A largely nonpolar patch, interrupted by amide and carboxylate side chains, asks a binder to cover hydrophobic surface without stranding polar groups. The site considered here lies on EthD, an ethyl tert-butyl ether degradation protein from Actinomycetes, and the binder is an antibody Fv. All structures and binding effects are computed, not measured.

Target sequence: MADKFIQIVFSNPLDGKDDEFNDWYDNVHIPDLLSIPGMLSAQRYNLKDAQIYHAEGSTAPAHRYAVIYEMEGDVNAILGKIQEGVAAGQITMADCLDMSSWQLSFWTARSSEVNA

Starting design: VH: EVQLVESGGGLVQPGGSLRLSCAASGFTFSDYNMNWVRQAPGKGLEWVGEIGAKFFDGTTHYAESVKGRFTISRDDSKNSLYLQMNSLKTEDTAVYYCARIPNWFFELLFGDYEGEPWGQGTTVTVSS VL: DIVMTQTPLSLSVTPGQPASISCKSSQSLRIFPNYNALNWVLQKPGQSPQRLIYEATNRDSGVPDRFSGSGSGTDFTLKISRVEAEDVGVYYCMQNLLLVTFGQGTKLEIK

In silico complex, binder last:
């Protein structure tokens, strides 16, 4: 009936704006997005440090923050509702977001969850 | 090459009806919002209305001056946009343009800068 | 409805001189940092409208670099660093944040 899938979003705040960015994301943005039909859940992530990022010749990850949303239904309809909400002022976008860093993608499950 | 070609303009009496068409080519028509914009003689551009892409389920919106009298529709299988004009008034006299005005949301997210094509316009004259 | 107000409504310029057109919106057109849903459109005599500037500051393909857009929020400006005879026409600002609204237009003439 409804197709379940996820959205992965990578983003950074503008330099020096991490506290403002995280406050907006946690307390304003995620609640606003979860009010939209088809948005089921959200979990935010910090970049975890790892030795591989620091190896000679490596490139550091481009993002310090990510969020994974669980979603269902028509992805294009959901994006349309988000756009309408932003344009109407119902979904507030923060000044502290670095839009040049913003990357998003949508994924469907390839398999069932595999456990030990 | 992206092209928009309007047709169906003409002379009509007040209270009459007229249907305009816009044939689109050179792009995936169903992905884009489409707009009608008009220009009365010697006047500026006036937005008439829009019809949403498949992304917006083809939702229509109208300027207050035409609401209830004009209907916008699209046929994605024919790459065609339509404007049905009923209860025409002399103030509806104008050149009518179809235009693909970019969806700011998709353009921002996906970097789709395919331009903003306008047609050549078709003239509607409402006169007794 | 978002109201777009242009000033001046008419402008007469000696060739080679700069020109500046102001556009104010009744509400902010800023969606994200460094993105405003404001465009500039030129209609040359006897021609269909054509976009010059999108996202407040970006020149469309083929637009000479003497055209520049600036501003954010509710206040925007189109500048022509050196007006040429081919720049004659009517300039409109246009918002595409919520539906579409045009300014009244600014007629540019050569004196």
């Amino acid at each position: 009936m409804a197709d379940k899938f996820i959205q992965i979003v990578f983003s950074n705040p503008l330099d020096g704006k991490d506290d403002e960015f995280n406050d907006w994301y946690d307390n304003v943005h995620i609640p606003d997005l979860l009010s939209i039909p088809g948005m089921l859940s959200a979990q935010r992530y910090n970049l975890k440090d790892a030795q591989i990022y620091h190896a000679e010749g490596s490139t550091a990850p481009a993002h310090r923050y990510a969020v994974i949303y669980e979603m269902e239904g028509d992805v294009n309809a959901i994006l349309g509702k988000i756009q309408e909400g932003v344009a109407a002022g119902q979904i507030t976008m923060a000044d502290c977001l670095d839009m040049s860093s913003w990357q998003l993608s949508f994924w469907t499950a390839r398999s069932s969850e595999v456990n030990a | 090459e992206v092209q928009l070609v309007e047709s169906g303009g003409g002379l009509v009496q007040p209270g009459g009806s007229l249907r305009l068409s816009c044939a689109a080519s050179g792009f995936t028509f169903s992905d884009y919002n489409m707009n009608w914009v008009r220009q009365a003689p010697g006047k500026g551009l006036e937005w008439v209305g829009e019809i949403g892409a498949k992304f917006f389920d083809g939702t229509t919106h109208y300027a207050e001056s035409v609401k209830g009298r004009f209907t916008i529709s699209r046929d994605d299988s024919k790459n065609s946009l339509y404007l049905q004009m009923n209860s025409l008034k002399t103030e509806d006299t104008a050149v009518y343009y179809c235009a693909r005005i970019p969806n700011w949301f998709f353009e921002l997210l996906f970097g789709d800068y395919e331009g903003e094509p306008w047609g050549q316009g078709t003239t509607v004259t409402v006169s007794s | 409805d978002i109201v777009m107000t242009q000033t001046p409504l008419s402008l007469s310029v000696t060739p080679g001189q700069p020109a500046s057109i102001s556009c104010k919106s009744s509400q902010s057109l800023r969606i994200f940092p460094n993105y405003n849903a404001l465009n500039w459109v030129l209609q040359k005599p006897g021609q269909s409208p054509q976009r010059l500037i999108y996202e407040a500051t970006n020149r469309d393909s083929g637009v000479p670099d003497r055209f520049s857009g600036s501003g954010s929020g509710t206040d925007f400006t189109l500048k022509i660093s050196r007006v040429e005879a081919e720049d004659v026409g009517v300039y409109y600002c246009m918002q595409n944040l919520l539906l579409v609204t045009f300014g009244q237009g600014t007629k540019l003439e050569i004196k």

HC and LC mark the binder's heavy and light chains, and numbered residues without either prefix belong to the target. Numbering is sequential along each chain.

## Trial 1: HC 104

Assuming the binder acquires HC Trp104 to His, the complex is predicted to be less stable. In the reference, the best design so far, this CDR-H3 tryptophan rests against Gln83 and Val86 on a target helix. The variant cannot be placed reliably, but a smaller, more polar ring plausibly covers that surface less well.

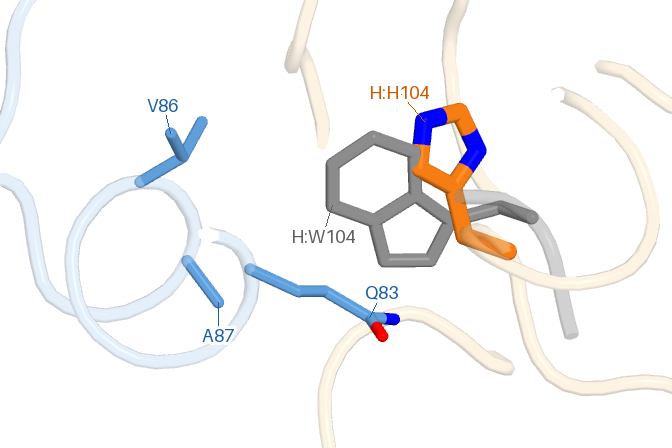
HC Trp104 to His near Gln83, Val86 and Ala87, with the old side chain gray, the new one orange and target residues blue. Throughout, dashed lines are the polar contacts of just the one model drawn; only those that persist from model to model count as bonds in the text.

## Trial 2: HC 55

The HC Phe55 to Met variant is about equal to the reference in predicted binding. Phenylalanine touches Asn76 and Gly80, whereas methionine touches Asn76 and Leu79. One nonpolar contact appears to replace another, and the reference stands.

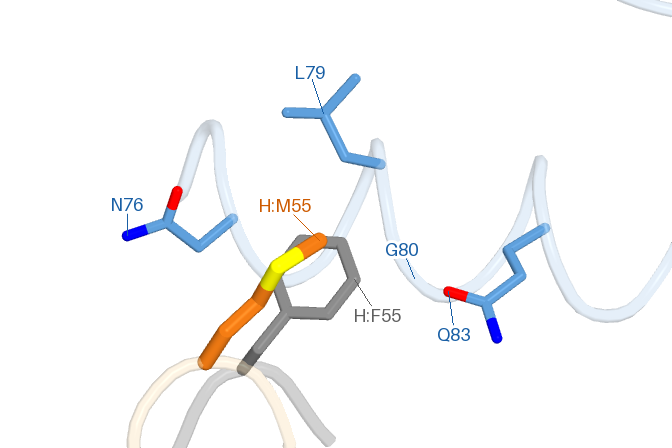
HC Phe55 to Met beside Asn76, Leu79 and Gly80.

## Trial 3: HC 105 and 106, LC 98

With HC Phe105 to His, HC Phe106 to Pro and LC Leu98 to Gln, the modelled binder underperforms the reference. HC Phe105 originally contacts Leu79, Ile82 and Gln83, while the other two only graze the target. No dependable pose emerges; lost hydrophobic surface and a proline-constrained loop are both possible causes.

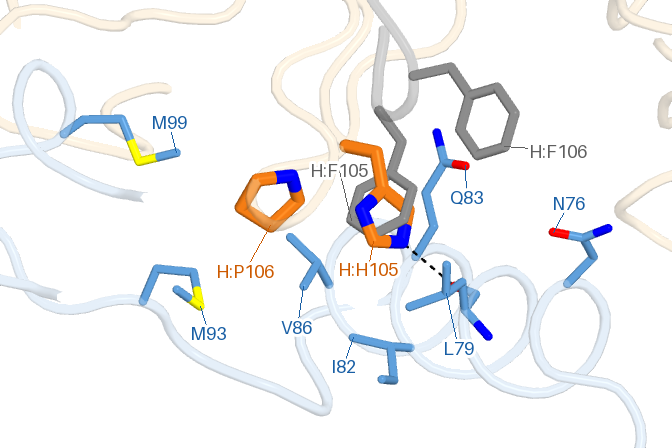
HC Phe105 to His and HC Phe106 to Pro near Leu79, Ile82 and Gln83.

## Trial 4: HC 105, LC 30 and 97

If the binder takes HC Phe105 to Tyr, LC Arg30 to Lys and LC Leu97 to Val, the complex is expected to lose stability. These conservative changes all affect contacts: HC Phe105 with the helix, LC Arg30's salt bridge with Asp95, and LC Leu97 with Ala87. The resulting geometry is uncertain, and no single change can be blamed.

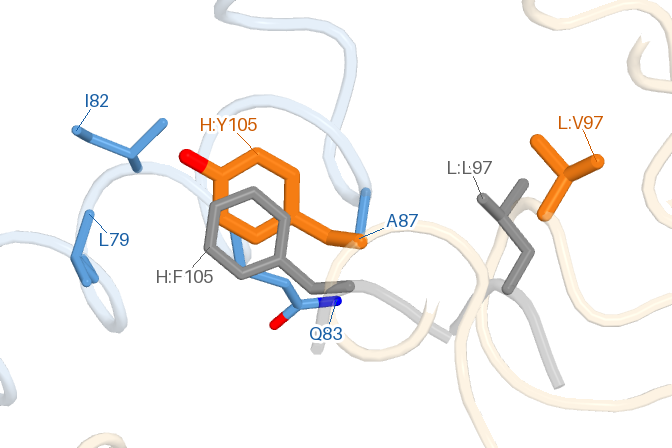
HC Phe105 to Tyr and LC Leu97 to Val near Leu79, Ile82, Gln83 and Ala87.

## Trial 5: HC 104

The HC Trp104 to Phe variant is a weaker predicted binder than the reference, with no reliable pose. Since both phenylalanine and histidine fall short, the surface at Gln83 and Val86 seems to need the full indole rather than just an aromatic ring.

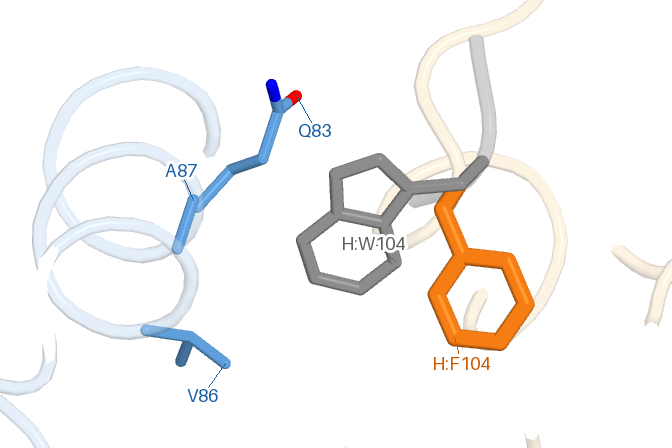
HC Trp104 to Phe beside Gln83, Val86 and Ala87.

## Trial 6: HC 56 and 104, LC 32

Assessed with HC Phe56 to Asp, HC Trp104 to Ser and LC Phe32 to Tyr, the binder is predicted to underperform the reference. Two rings that cover Gly80, Gln83 and Val86 give way to small polar groups, a plausible cost. Without a trustworthy structure, the effect of the new hydroxyl near Met93, Met99 and Trp102 is unknown.

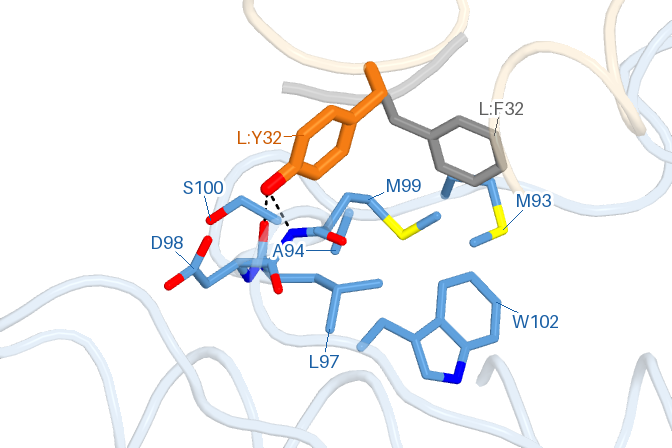
LC Phe32 to Tyr near Met93, Met99 and Trp102.

## Trial 7: LC 33

Assuming the binder acquires LC Pro33 to Lys, the computed complex is more stable. Both residues lie against Asp95, but lysine adds a backbone hydrogen bond to it. Proline has no amide hydrogen, so the benefit may come from the backbone as much as the charge. Elsewhere, LC Leu98 settles against Ala87 and HC Leu109 leaves Leu104. This variant becomes the reference.

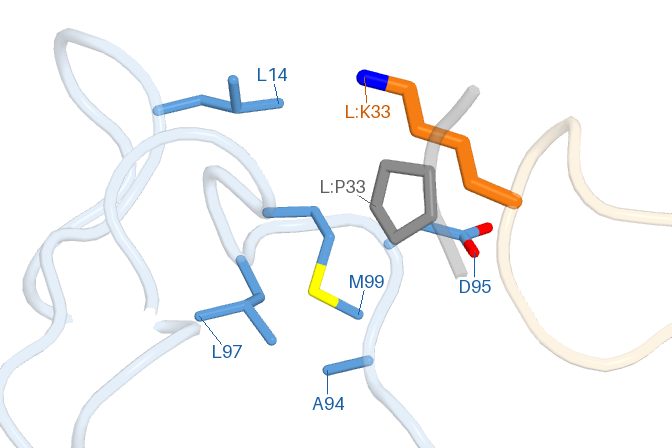
LC Pro33 to Lys beside Ala94, Asp95 and Leu97.

## Trial 8: HC 55, 104 and 109

The variant combining HC Phe55 to Tyr, HC Trp104 to Tyr and HC Leu109 to Met is predicted to bind far more weakly than the reference. There, HC Phe55 meets Asn76, HC Leu109 meets Trp102, and HC Trp104 spans Gln83, Val86 and Ala87. The new contacts are unresolved; losing the indole probably contributes, although its share is not isolated.

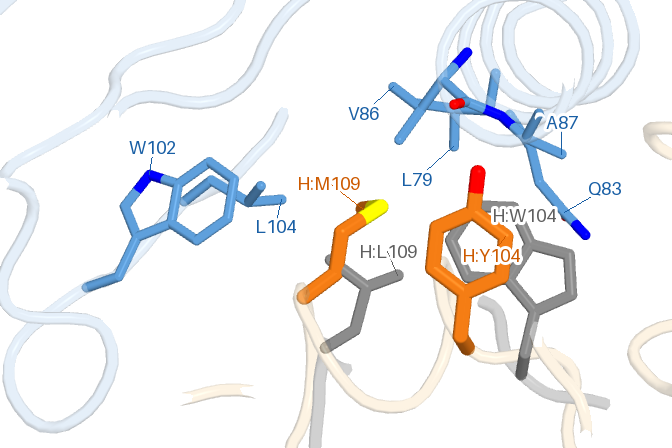
HC Trp104 to Tyr and HC Leu109 to Met near Gln83, Val86, Trp102 and Leu104.

## Trial 9: HC 103, LC 35 and 98

With HC Asn103 to Ser, LC Tyr35 to Leu and LC Leu98 to Asp, the modelled binder falls below the reference. Of the original residues, only LC Leu98 makes a firm contact, with Ala87. A carboxylate may suit that methyl group poorly, but the pose is too uncertain to tell.

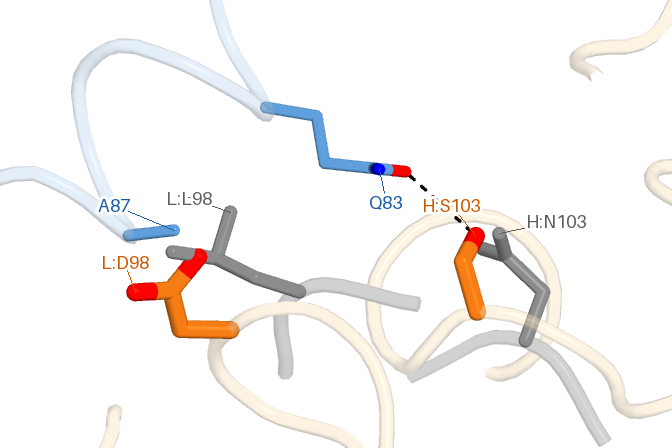
HC Asn103 to Ser and LC Leu98 to Asp near Gln83 and Ala87.

## Trial 10: LC 32 and 98

If the binder takes LC Phe32 to Tyr and LC Leu98 to Arg, the complex is expected to gain stability. Tyrosine keeps the contacts with Met93 and Met99, adds Ala94 and Leu97, and hydrogen-bonds to the backbone of Leu97 and Met99. Arginine retains the Ala87 contact, presumably through its aliphatic stem. Both changes carry forward, and the result suggests that the HC changes drive the loss in trial 6.

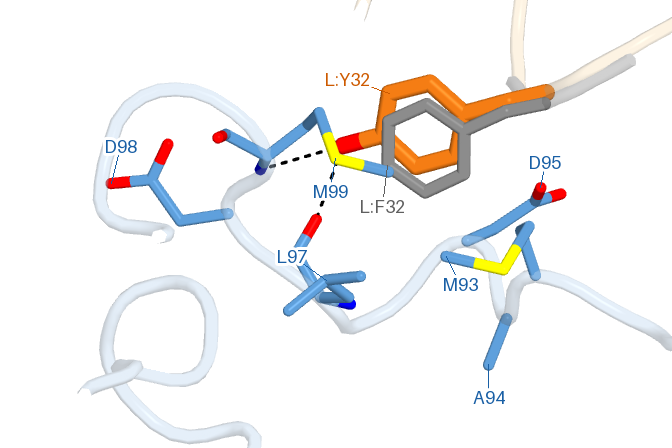
LC Phe32 to Tyr among Met93, Ala94, Leu97 and Met99.

## Trial 11: HC 52 and 57, LC 37

The variant with HC Gly52 to Gln, HC Asp57 to Tyr and LC Ala37 to Val is a stronger predicted binder than the reference. HC Asp57 has no lasting contact, whereas tyrosine hydrogen-bonds to Asp74 and lies against it and Asn76. A neutral donor plausibly suits this acidic spot better than a carboxylate. The other two positions make no steady contact, but could act indirectly.

Elsewhere, HC Phe56 gains Gly80, LC Ile31 gains Val86, and HC Asn103 hydrogen-bonds to Gln83, while HC Phe55 loses a backbone hydrogen bond to Asn76. All three changes are kept.

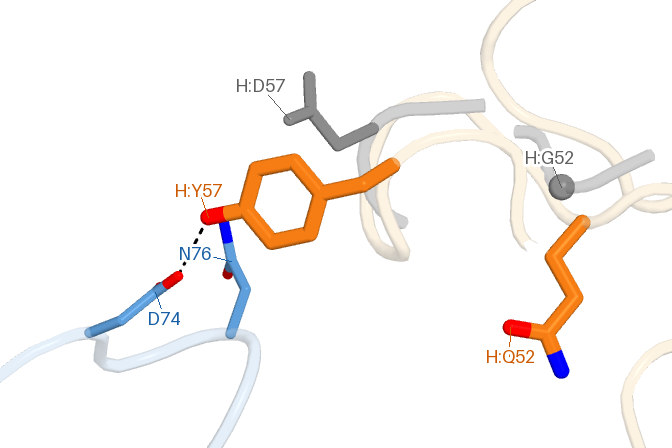
HC Asp57 to Tyr and HC Gly52 to Gln with Asp74 and Asn76.

## Trial 12: HC 106 and 112, LC 32

Assessed with HC Phe106 to Leu, HC Asp112 to Lys and LC Tyr32 to Ile, the binder is predicted to outperform the reference. Isoleucine still touches Met93, Ala94, Asp95 and Leu97, but gives up Met99 and both hydrogen bonds. Neither HC position engages the target steadily before or after, and HC Phe56 and HC Tyr57 lose Gly80 and Asn76, respectively. The contacts do not explain the gain. This design becomes the reference.

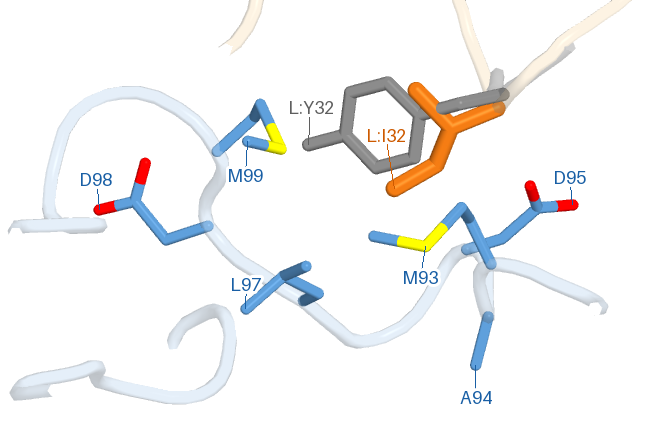
LC Tyr32 to Ile among Met93, Ala94, Asp95, Leu97 and Met99.

## Trial 13: LC 33, 35 and 98

Assuming the binder acquires LC Lys33 to Pro, LC Tyr35 to Ile and LC Arg98 to Leu, the computed complex is far less stable. Proline removes the backbone hydrogen bond to Asp95, and LC 35 loses its contact with Met99. Leucine only brushes Ala87, where arginine covers Ala87 and Ala88. The unchanged LC Ile32 also loses Ala94, Asp95 and Leu97, suggesting that CDR-L1 shifts.

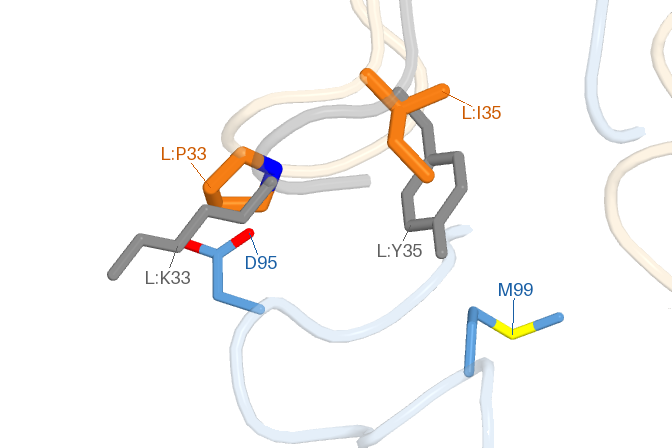
LC Lys33 to Pro and LC Tyr35 to Ile with Asp95 and Met99.

## Trial 14: HC 108, LC 30 and 32

The variant with HC Leu108 to Tyr, LC Arg30 to His and LC Ile32 to Met is a much weaker predicted binder than the reference. HC 108 adds Met93 to its Met99 contact, while LC 32 trades Met93 and Leu97 for Met99. Histidine, shorter and mostly neutral, loses the Asp95 salt bridge, a likely but unisolated cause.

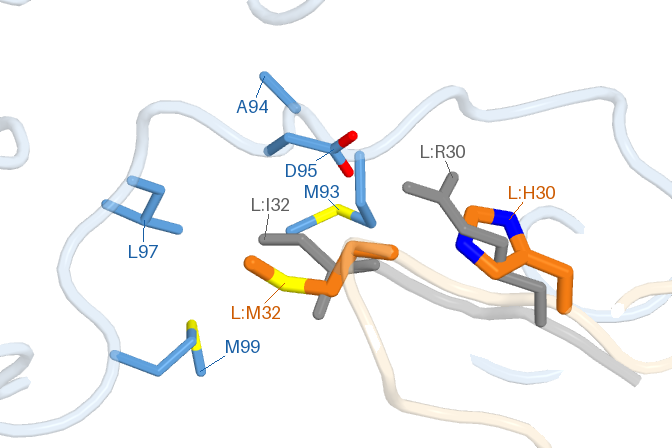
LC Ile32 to Met and LC Arg30 to His with Met93, Asp95, Leu97 and Met99.

## Trial 15: HC 57, 108 and 109

With HC Tyr57 to Asn, HC Leu108 to Met and HC Leu109 to Trp, the modelled binder underperforms the reference. Asparagine scarcely reaches Asp74 and loses the hydrogen bond. HC 108 keeps Met99, which LC Ile32 now also touches, and tryptophan exchanges Leu104 for Met93, Met99 and Trp102. The added packing apparently fails to offset the losses.

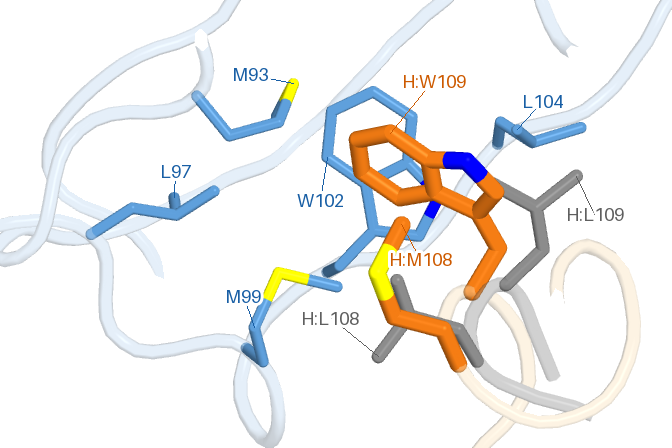
HC Leu109 to Trp and HC Leu108 to Met near Met93, Met99, Trp102 and Leu104.

## What the predictions favor

The best design comes from trial 12 and is predicted to bind far better than the start.

Final design: VH: EVQLVESGGGLVQPGGSLRLSCAASGFTFSDYNMNWVRQAPGKGLEWVGEIQAKFFYGTTHYAESVKGRFTISRDDSKNSLYLQMNSLKTEDTAVYYCARIPNWFLELLFGKYEGEPWGQGTTVTVSS VL: DIVMTQTPLSLSVTPGQPASISCKSSQSLRIIKNYNVLNWVLQKPGQSPQRLIYEATNRDSGVPDRFSGSGSGTDFTLKISRVEAEDVGVYYCMQNLRLVTFGQGTKLEIK

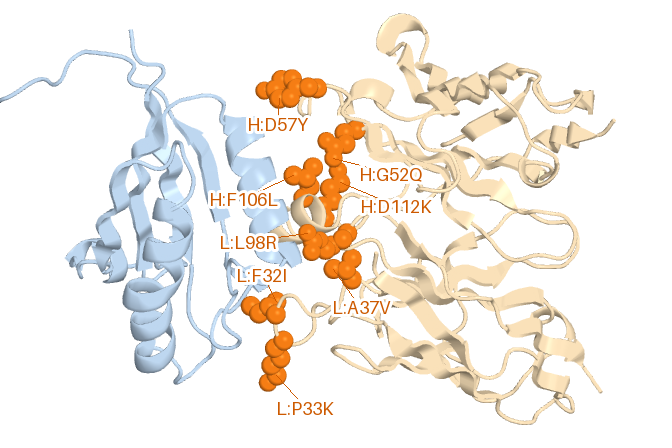
The final complex, with the target pale blue, the binder pale orange and side chains that differ from the start as orange spheres.

On the helix bearing Ile82, Gln83, Val86 and Ala87, the predictions favor large hydrophobic rings, HC Trp104 and HC Phe105, supported by a hydrogen bond from HC Asn103 and packing from LC Leu97 and LC Arg98. Around Asp95, they favor a long cation at LC 30, a residue capable of backbone hydrogen bonding at LC 33, and isoleucine or tyrosine at LC 32 against Met93 and Leu97. At Asp74, they favor a donor with reach, such as HC Tyr57.

Of these preferences, only HC Trp104 and LC Lys33 rest on single changes; the others are inferred from contacts and grouped changes. The predictions argue against shrinking HC 104, placing proline at LC 33, or giving up polar contacts with the target's aspartates for extra bulk elsewhere.